Mutational analysis of a minibinder against a Spirochaetales lipoate–protein ligase

Target, a lipoate–protein ligase from Spirochaetales (possibly a single domain): MMLQGVGKPSGCKLIRFTAVLEGQVIKEIQIRGDFFAIPEEVFEALEASLCGTSLDALEERFAQLARELDLALQGISGSGLAELVQTAYREGQTNNDTM

Starting design, a 94-residue minibinder: SNRVARALRELEQGPSDEELIRASQEFFGGDPEIMALFRKAERKGVSARKLAAFLGDLYRQFARELKEAGQEENADEEEFSENMRILFEQFLNQ

The two are predicted to dock like this:
């Protein structure tokens, strides 16, 4: 299942994402937007490491990976990303487009 | 007239690590919090290569954000400085 969304979660800058899901499990995700993630190649590794993460675990897994990888972040958080992805998932089940 | 936009364009010209650091210190010279972070980097023995890599990555991402928003000549200097302070502090705490 292909999922995508865009929004500005609380405390975040604009976030755009595209994900491939199997059920509620992330198989692939790309995260883009106006936030900062330094180093950029480390953020790409974080994206890759989200494979296998359920949507319910996304908030905690993102935060854990950011700490483990020593990633400097501004304008994005695990809670903000998880809210955006979960909202898009619920809206996709109802075939509505909400930002 | 936009000081950030001019600085970002000059930095695209491929300065050396030392030149990038010096230009950054000159740009932020009026910001005592940021200048304290540069001194902390020196005290912690952060190499010129690592510091320049951090600075370059931040500048490229900020320039990209401005370009995608169509705001290259409308950069907010206070926002730029806030982003620098937040990210620099995280970088030094690694």
């Amino acid at each position: 299942m292909m999922l995508q969304g865009v929004g500005k979660p609380s405390g975040c800058k604009l976030i755009r994402f595209t994900a491939v899901l199997e059920g509620q499990v992330i198989k692939e995700i790309q995260i883009r937007g106006d936030f900062f993630a330094i180093p950029e190649e480390v953020f790409e590794a974080l994206e890759a490491s989200l494979c296998g993460t359920s949507l319910d675990a996304l908030e905690e897994r993102f935060a854990q990976l950011a700490r483990e990888l020593d990633l400097a972040l501004q304008g994005i958080s695990g809670s903000g990303l998880a809210e955006l992805v979960q909202t898009a998932y619920r809206e996709g089940q109802t075939n509505n487009d909400t930002m | 007239s936009n000081r950030v936009a001019r600085a970002l364009r000059e930095l695209e010209q491929g300065p050396s690590d030392e030149e990038l650091i010096r230009a950054s210190q000159e740009f932020f010279g009026g910001d005592p919090e940021i200048m304290a972070l540069f001194r902390k980097a020196e005290r912690k023995g952060v190499s010129a290569r690592k510091l320049a890599a951090f600075l370059g990555d931040l500048y490229r991402q900020f320039a990209r954000e401005l370009k995608e928003a169509g705001q290259e000549e409308n950069a907010d200097e206070e926002e730029f400085s806030e982003n620098m302070r937040i990210l620099f502090e995280q970088f030094l705490n690694q």

The target site comprised strand residues, including Phe36 to Ile38 and Ala72 to Gln74, bordered by Lys13 and Asp34 in loops and by Glu40 and Glu41 in a helix. The binder faced it mainly with helices 4 and 5. All structures and binding outcomes described here were computed, not measured. Each mutant was made from, and compared with, the working design, meaning the best sequence up to that point.

Mutant 1. Glutamine 90 in helix 5, which lay against target Ala72 and hydrogen-bonded to the Leu73 backbone, was mutated to isoleucine. Predicted binding deteriorated, and the mutation was dropped. No reliable pose emerged, but an isoleucine side chain cannot form hydrogen bonds, which may explain the loss.

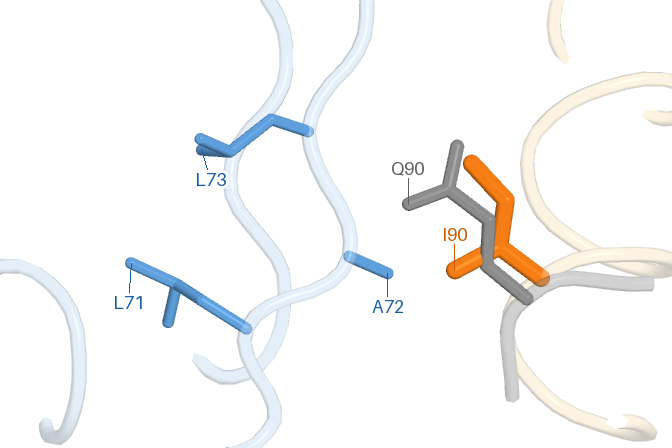
Glutamine 90 (gray, old) to isoleucine (orange, new), with target Leu71, Ala72 and Leu73 (blue). Here and below, any dashes link polar atoms that lie close in one sampled model; only those that persist from model to model count as bonds in the text.

Mutant 2. In helix 4, phenylalanine 54 was mutated to tryptophan and aspartate 57 to histidine. Both original residues touched target Ile38, and Asp57 also hydrogen-bonded to the target's Glu40 backbone. By the model's reckoning, this was a far weaker binder than the working design, which stood. Its placement was uncertain. The larger rings may have crowded Ile38, though neither could be blamed individually.

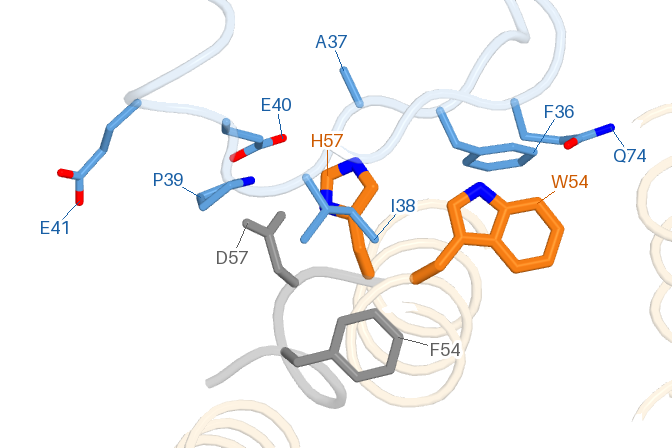
Phenylalanine 54 to tryptophan and aspartate 57 to histidine, near target Ile38, Glu40 and Glu41.

Mutant 3. Glutamate 65 in helix 4, which sat against the like-charged target Asp34, was mutated to alanine, and glutamine 90, the partner of target Ala72 and Leu73, to arginine. Computed binding fell below that of the working design, and neither mutation was kept. The new contacts were unresolved. Losing Gln90, as in mutant 1, may have outweighed any relief of repulsion.

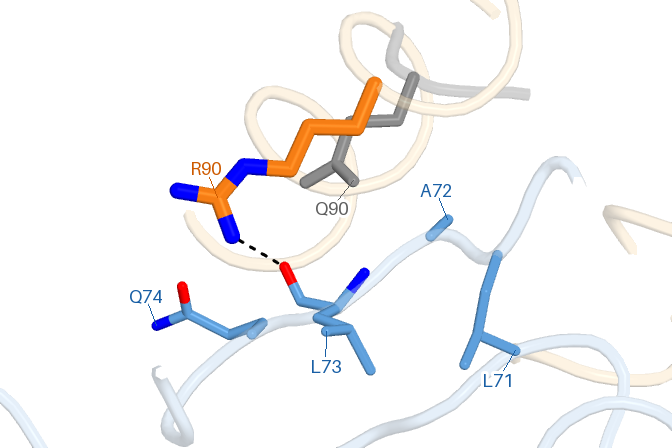
Glutamine 90 to arginine, beside target Leu71 to Gln74.

Mutant 4. Aspartate 57 alone was mutated to tyrosine. Besides touching target Ile38 and the Glu40 backbone, it lay near the negative charges of Glu40 and Glu41. Versus the working design, the mutant was predicted to be much the weaker binder and was discarded. No dependable structure resulted, but the aspartate's small size and hydrogen bond probably mattered more than its unfavorable charge.

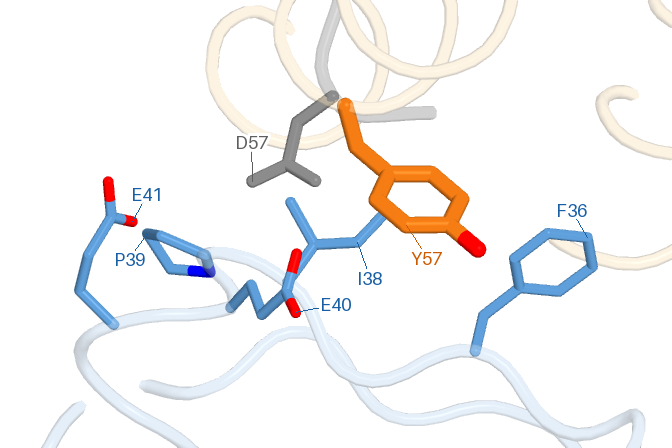
Aspartate 57 to tyrosine, with target Ile38 to Glu41.

Mutant 5. Arginine 64 in helix 4, which formed a salt bridge with target Glu40, was mutated to alanine. Modelled binding weakened, so the arginine stayed. The complex could not be modelled with confidence, but loss of the charge pair was the simplest explanation.

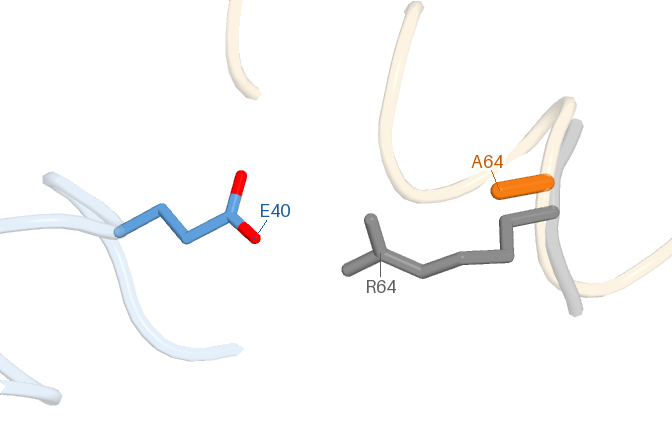
Arginine 64 to alanine, opposite target Glu40.

Mutant 6. Glutamate 65, the neighbor of target Asp34, was mutated to lysine. The model rated this mutant a far stronger binder, and it became the working design. Lys65 lay against target Asp34 and Phe36 and hydrogen-bonded to the backbone of Gly33 and Phe35. The charge reversal probably removed repulsion while offering an amino group to backbone carbonyls.

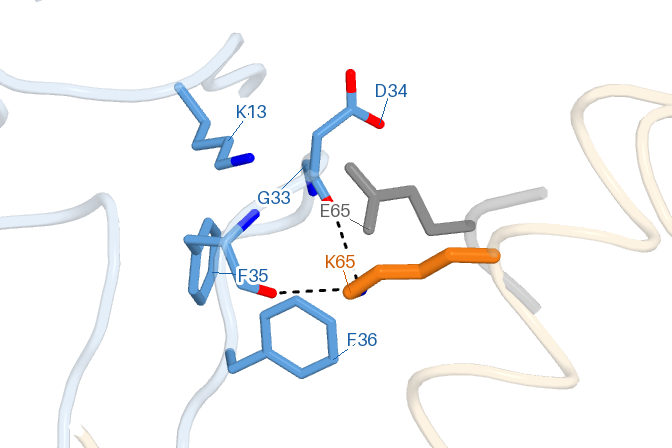
Glutamate 65 to lysine, with target Lys13 and Gly33 to Phe36.

Mutant 7. Lysine 65, which engaged target Gly33 to Phe36, was mutated to aspartate. The calculation placed the mutant far below the working design, and the lysine was retained. Asp65 lost the hydrogen bonds and packing and returned a negative charge beside target Asp34, supporting the view that acids suit this position poorly.

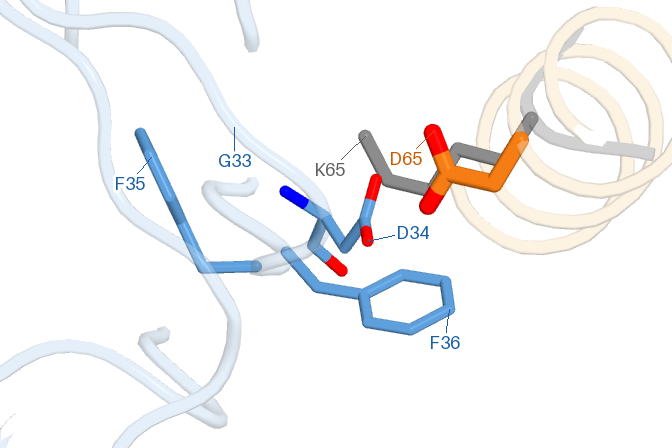
Lysine 65 to aspartate, with target Gly33 to Phe36.

Mutant 8. Asparagine 83 in helix 5, which touched target Phe36, was mutated to tyrosine. Relative to the working design, the mutant was expected to bind far more weakly and was set aside. Yet Tyr83 contacted target Lys13, Phe36 and Gln74 and hydrogen-bonded to Lys13. These contacts did not explain the loss, although the ring may have been too bulky.

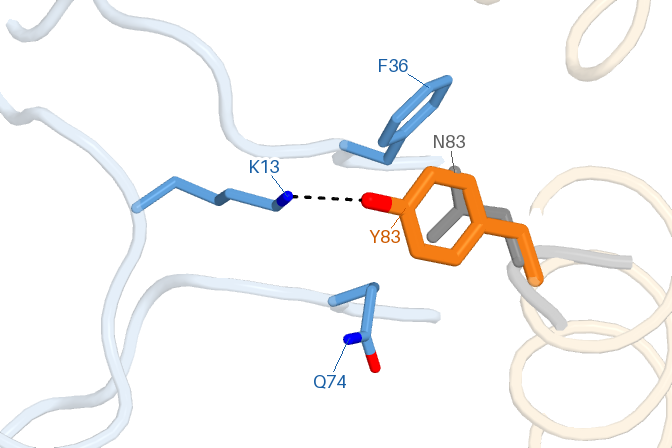
Asparagine 83 to tyrosine, among target Lys13, Phe36 and Gln74.

Mutant 9. Glutamine 61 in helix 4 was mutated to isoleucine, and isoleucine 86 in helix 5 to serine. Gln61 had touched target Phe36 and hydrogen-bonded to the Ala37 backbone, while Ile86 had rested on target Gln74. Predicted binding deteriorated sharply, and both mutations were dropped. Ile61 touched target Phe36, Ile38 and Glu40 without the backbone bond, and Ser86 traded packing for a hydrogen bond to Gln74. Binder Asp57 also lost its backbone bond and its proximity to the target glutamates. The missing backbone bonds were a plausible cause, but the two mutations were not separated.

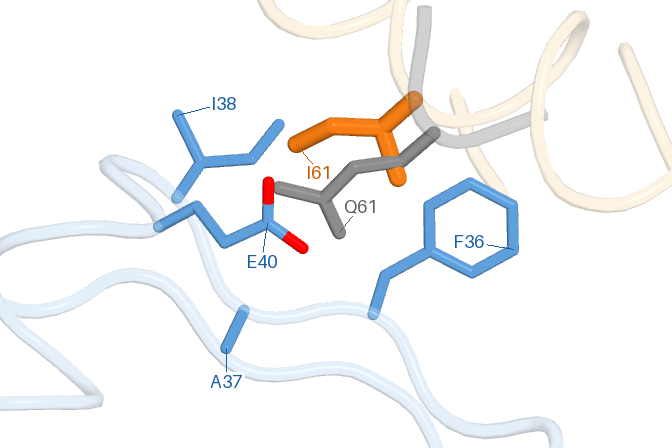
Glutamine 61 to isoleucine, with target Phe36, Ala37, Ile38 and Glu40.

Mutant 10. Glutamine 61, the partner of target Phe36 and Ala37, was mutated to lysine. By the model's estimate, this was a far weaker binder, leaving the working design unchanged. No trustworthy pose was obtained. Like isoleucine, lysine lacks the amide that presumably matched the Ala37 backbone.

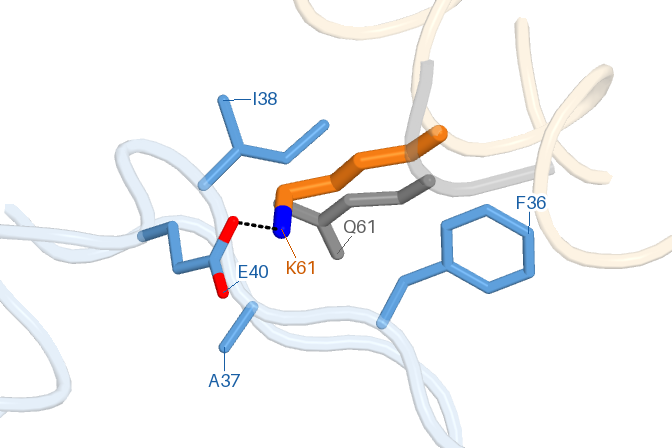
Glutamine 61 to lysine, with target Phe36, Ala37, Ile38 and Glu40.

Mutant 11. Binder lysine 40 in helix 3, which had no persistent target contact, was mutated to glutamate, and leucine 58 in helix 4, which touched target Phe36 and Ile38, to phenylalanine. Computed binding rose above that of the working design, and both mutations were carried forward. Phe58 met the same hydrophobic pair, perhaps covering it more fully, while the new glutamate stayed out of the interface. Phe58 was thus the likelier contributor, although it was not tested alone.

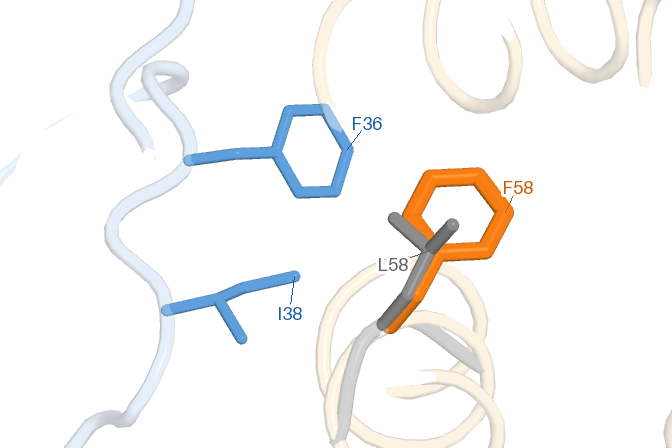
Leucine 58 to phenylalanine, against target Phe36 and Ile38.

Mutant 12. Asparagine 83, still against target Phe36, was mutated to isoleucine. Versus the working design, the mutant was predicted to be the stronger binder and replaced it. Ile83 contacted target Phe36 and Gln74. A compact nonpolar side chain probably suited this surface better than either the polar asparagine or the larger tyrosine.

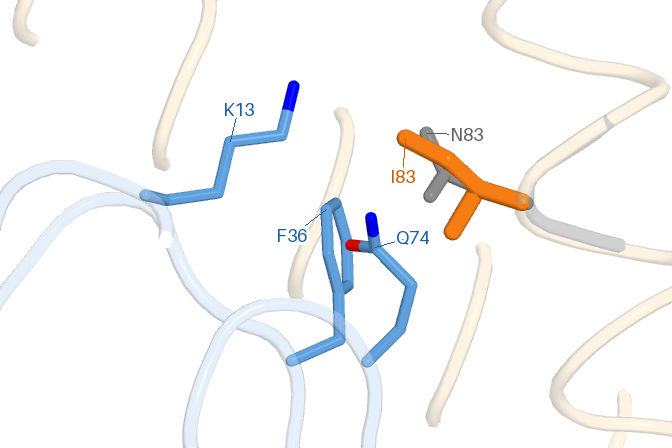
Asparagine 83 to isoleucine, among target Lys13, Phe36 and Gln74.

Mutant 13. Phenylalanine 62 in helix 4, which lay against target Phe36, was mutated to tyrosine. Predicted binding held about steady, and the mutation was not adopted. Tyr62 kept the same contact, suggesting that the hydroxyl added little.

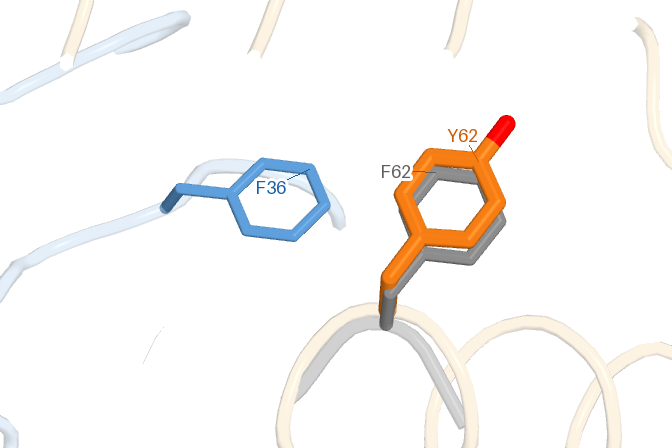
Phenylalanine 62 to tyrosine, beside target Phe36.

Mutant 14. Glutamate 10 in helix 1, which made no lasting target contact, was mutated to glutamine, and phenylalanine 62, against target Phe36, again to tyrosine. The model judged this about as good a binder as the working design, which was retained. Tyr62 still touched Phe36, and Gln10 gained no contact, so the charge at position 10 appeared unimportant.

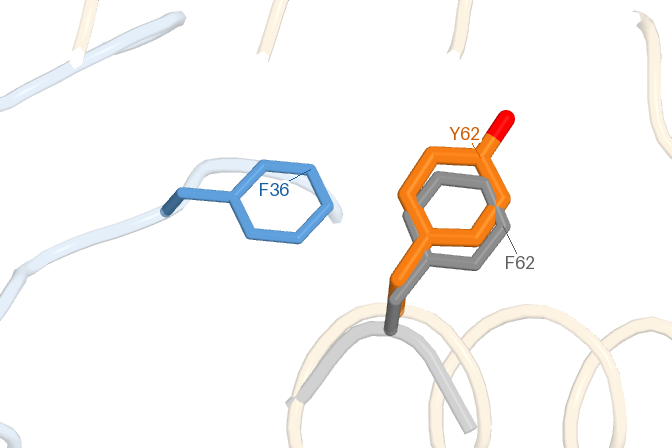
Phenylalanine 62 to tyrosine in the double mutant, with target Phe36.

Mutant 15. Leucine 87 in helix 5, which touched target Phe36, Ala72, Leu73 and Gln74, was mutated to methionine. The prediction placed the mutant far below the working design, and leucine was kept. Met87 retained those partners and added target Ala37 and Ile38, so the contacts did not account for the decline. The longer, more flexible chain may have fitted less snugly.

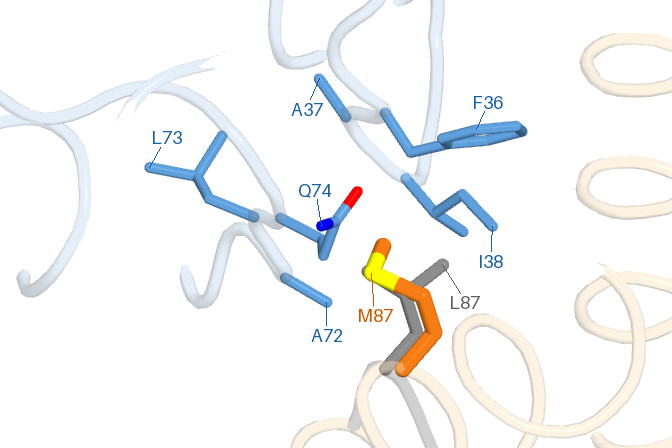
Leucine 87 to methionine, with target Phe36 to Ile38 and Ala72 to Gln74.

Mutant 16. Aspartate 57 was mutated to leucine and glutamine 61 to tryptophan. They had hydrogen-bonded to the target backbone at Glu40 and Ala37, respectively. Against the working design, the mutant was expected to be far weaker and was discarded. Its pose was uncertain, but loss of those bonds would be consistent with the earlier mutants at both positions.

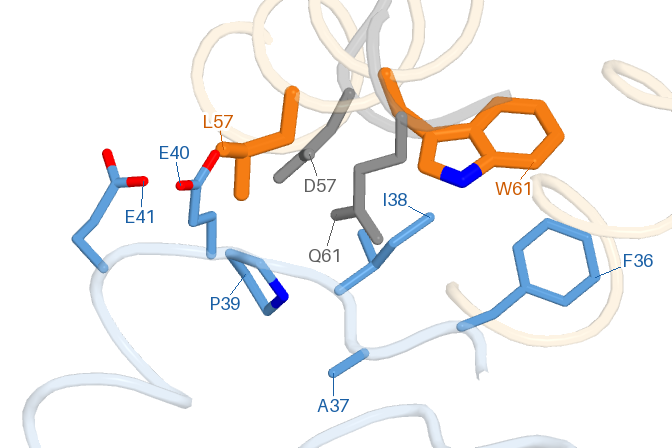
Aspartate 57 to leucine and glutamine 61 to tryptophan, with target Phe36 to Glu41.

The best design overall was mutant 12, which had a confidently modelled interface and far better predicted binding than the start. It carried lysine 40 to glutamate, leucine 58 to phenylalanine, glutamate 65 to lysine and asparagine 83 to isoleucine.

Final sequence: SNRVARALRELEQGPSDEELIRASQEFFGGDPEIMALFREAERKGVSARKLAAFLGDFYRQFARKLKEAGQEENADEEEFSEIMRILFEQFLNQ

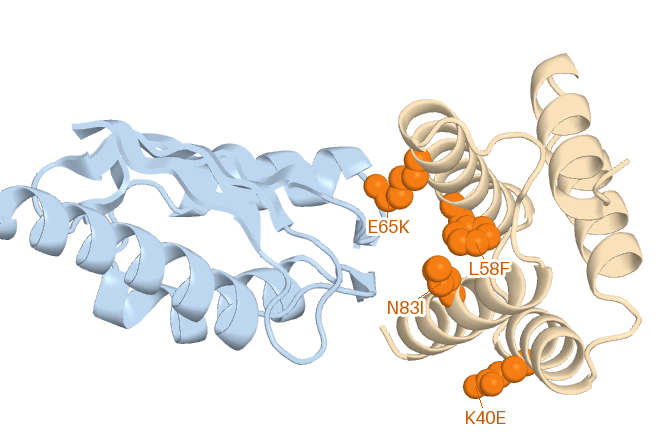
The final complex, with the target pale blue, the binder pale orange and side chains differing from the start as orange spheres.

The predictions favored a hydrophobic center over target Phe36, Ile38 and Ala72 to Gln74, formed by aromatic rings at binder positions 54, 58 and 62 and branched aliphatic side chains at 83, 86 and 87. Around it, they favored hydrogen bonds to the target backbone from Asp57, Gln61, Gln90 and Lys65, the last giving the largest gain, together with the Arg64 salt bridge to target Glu40. Binder Glu79 and Gln94 contacted target Lys13 and Asp70, respectively, but were not varied. The predictions argued against an acid at 65, against replacing the tested polar anchors, and against tyrosine at 83 or methionine at 87, even though both reached more of the target.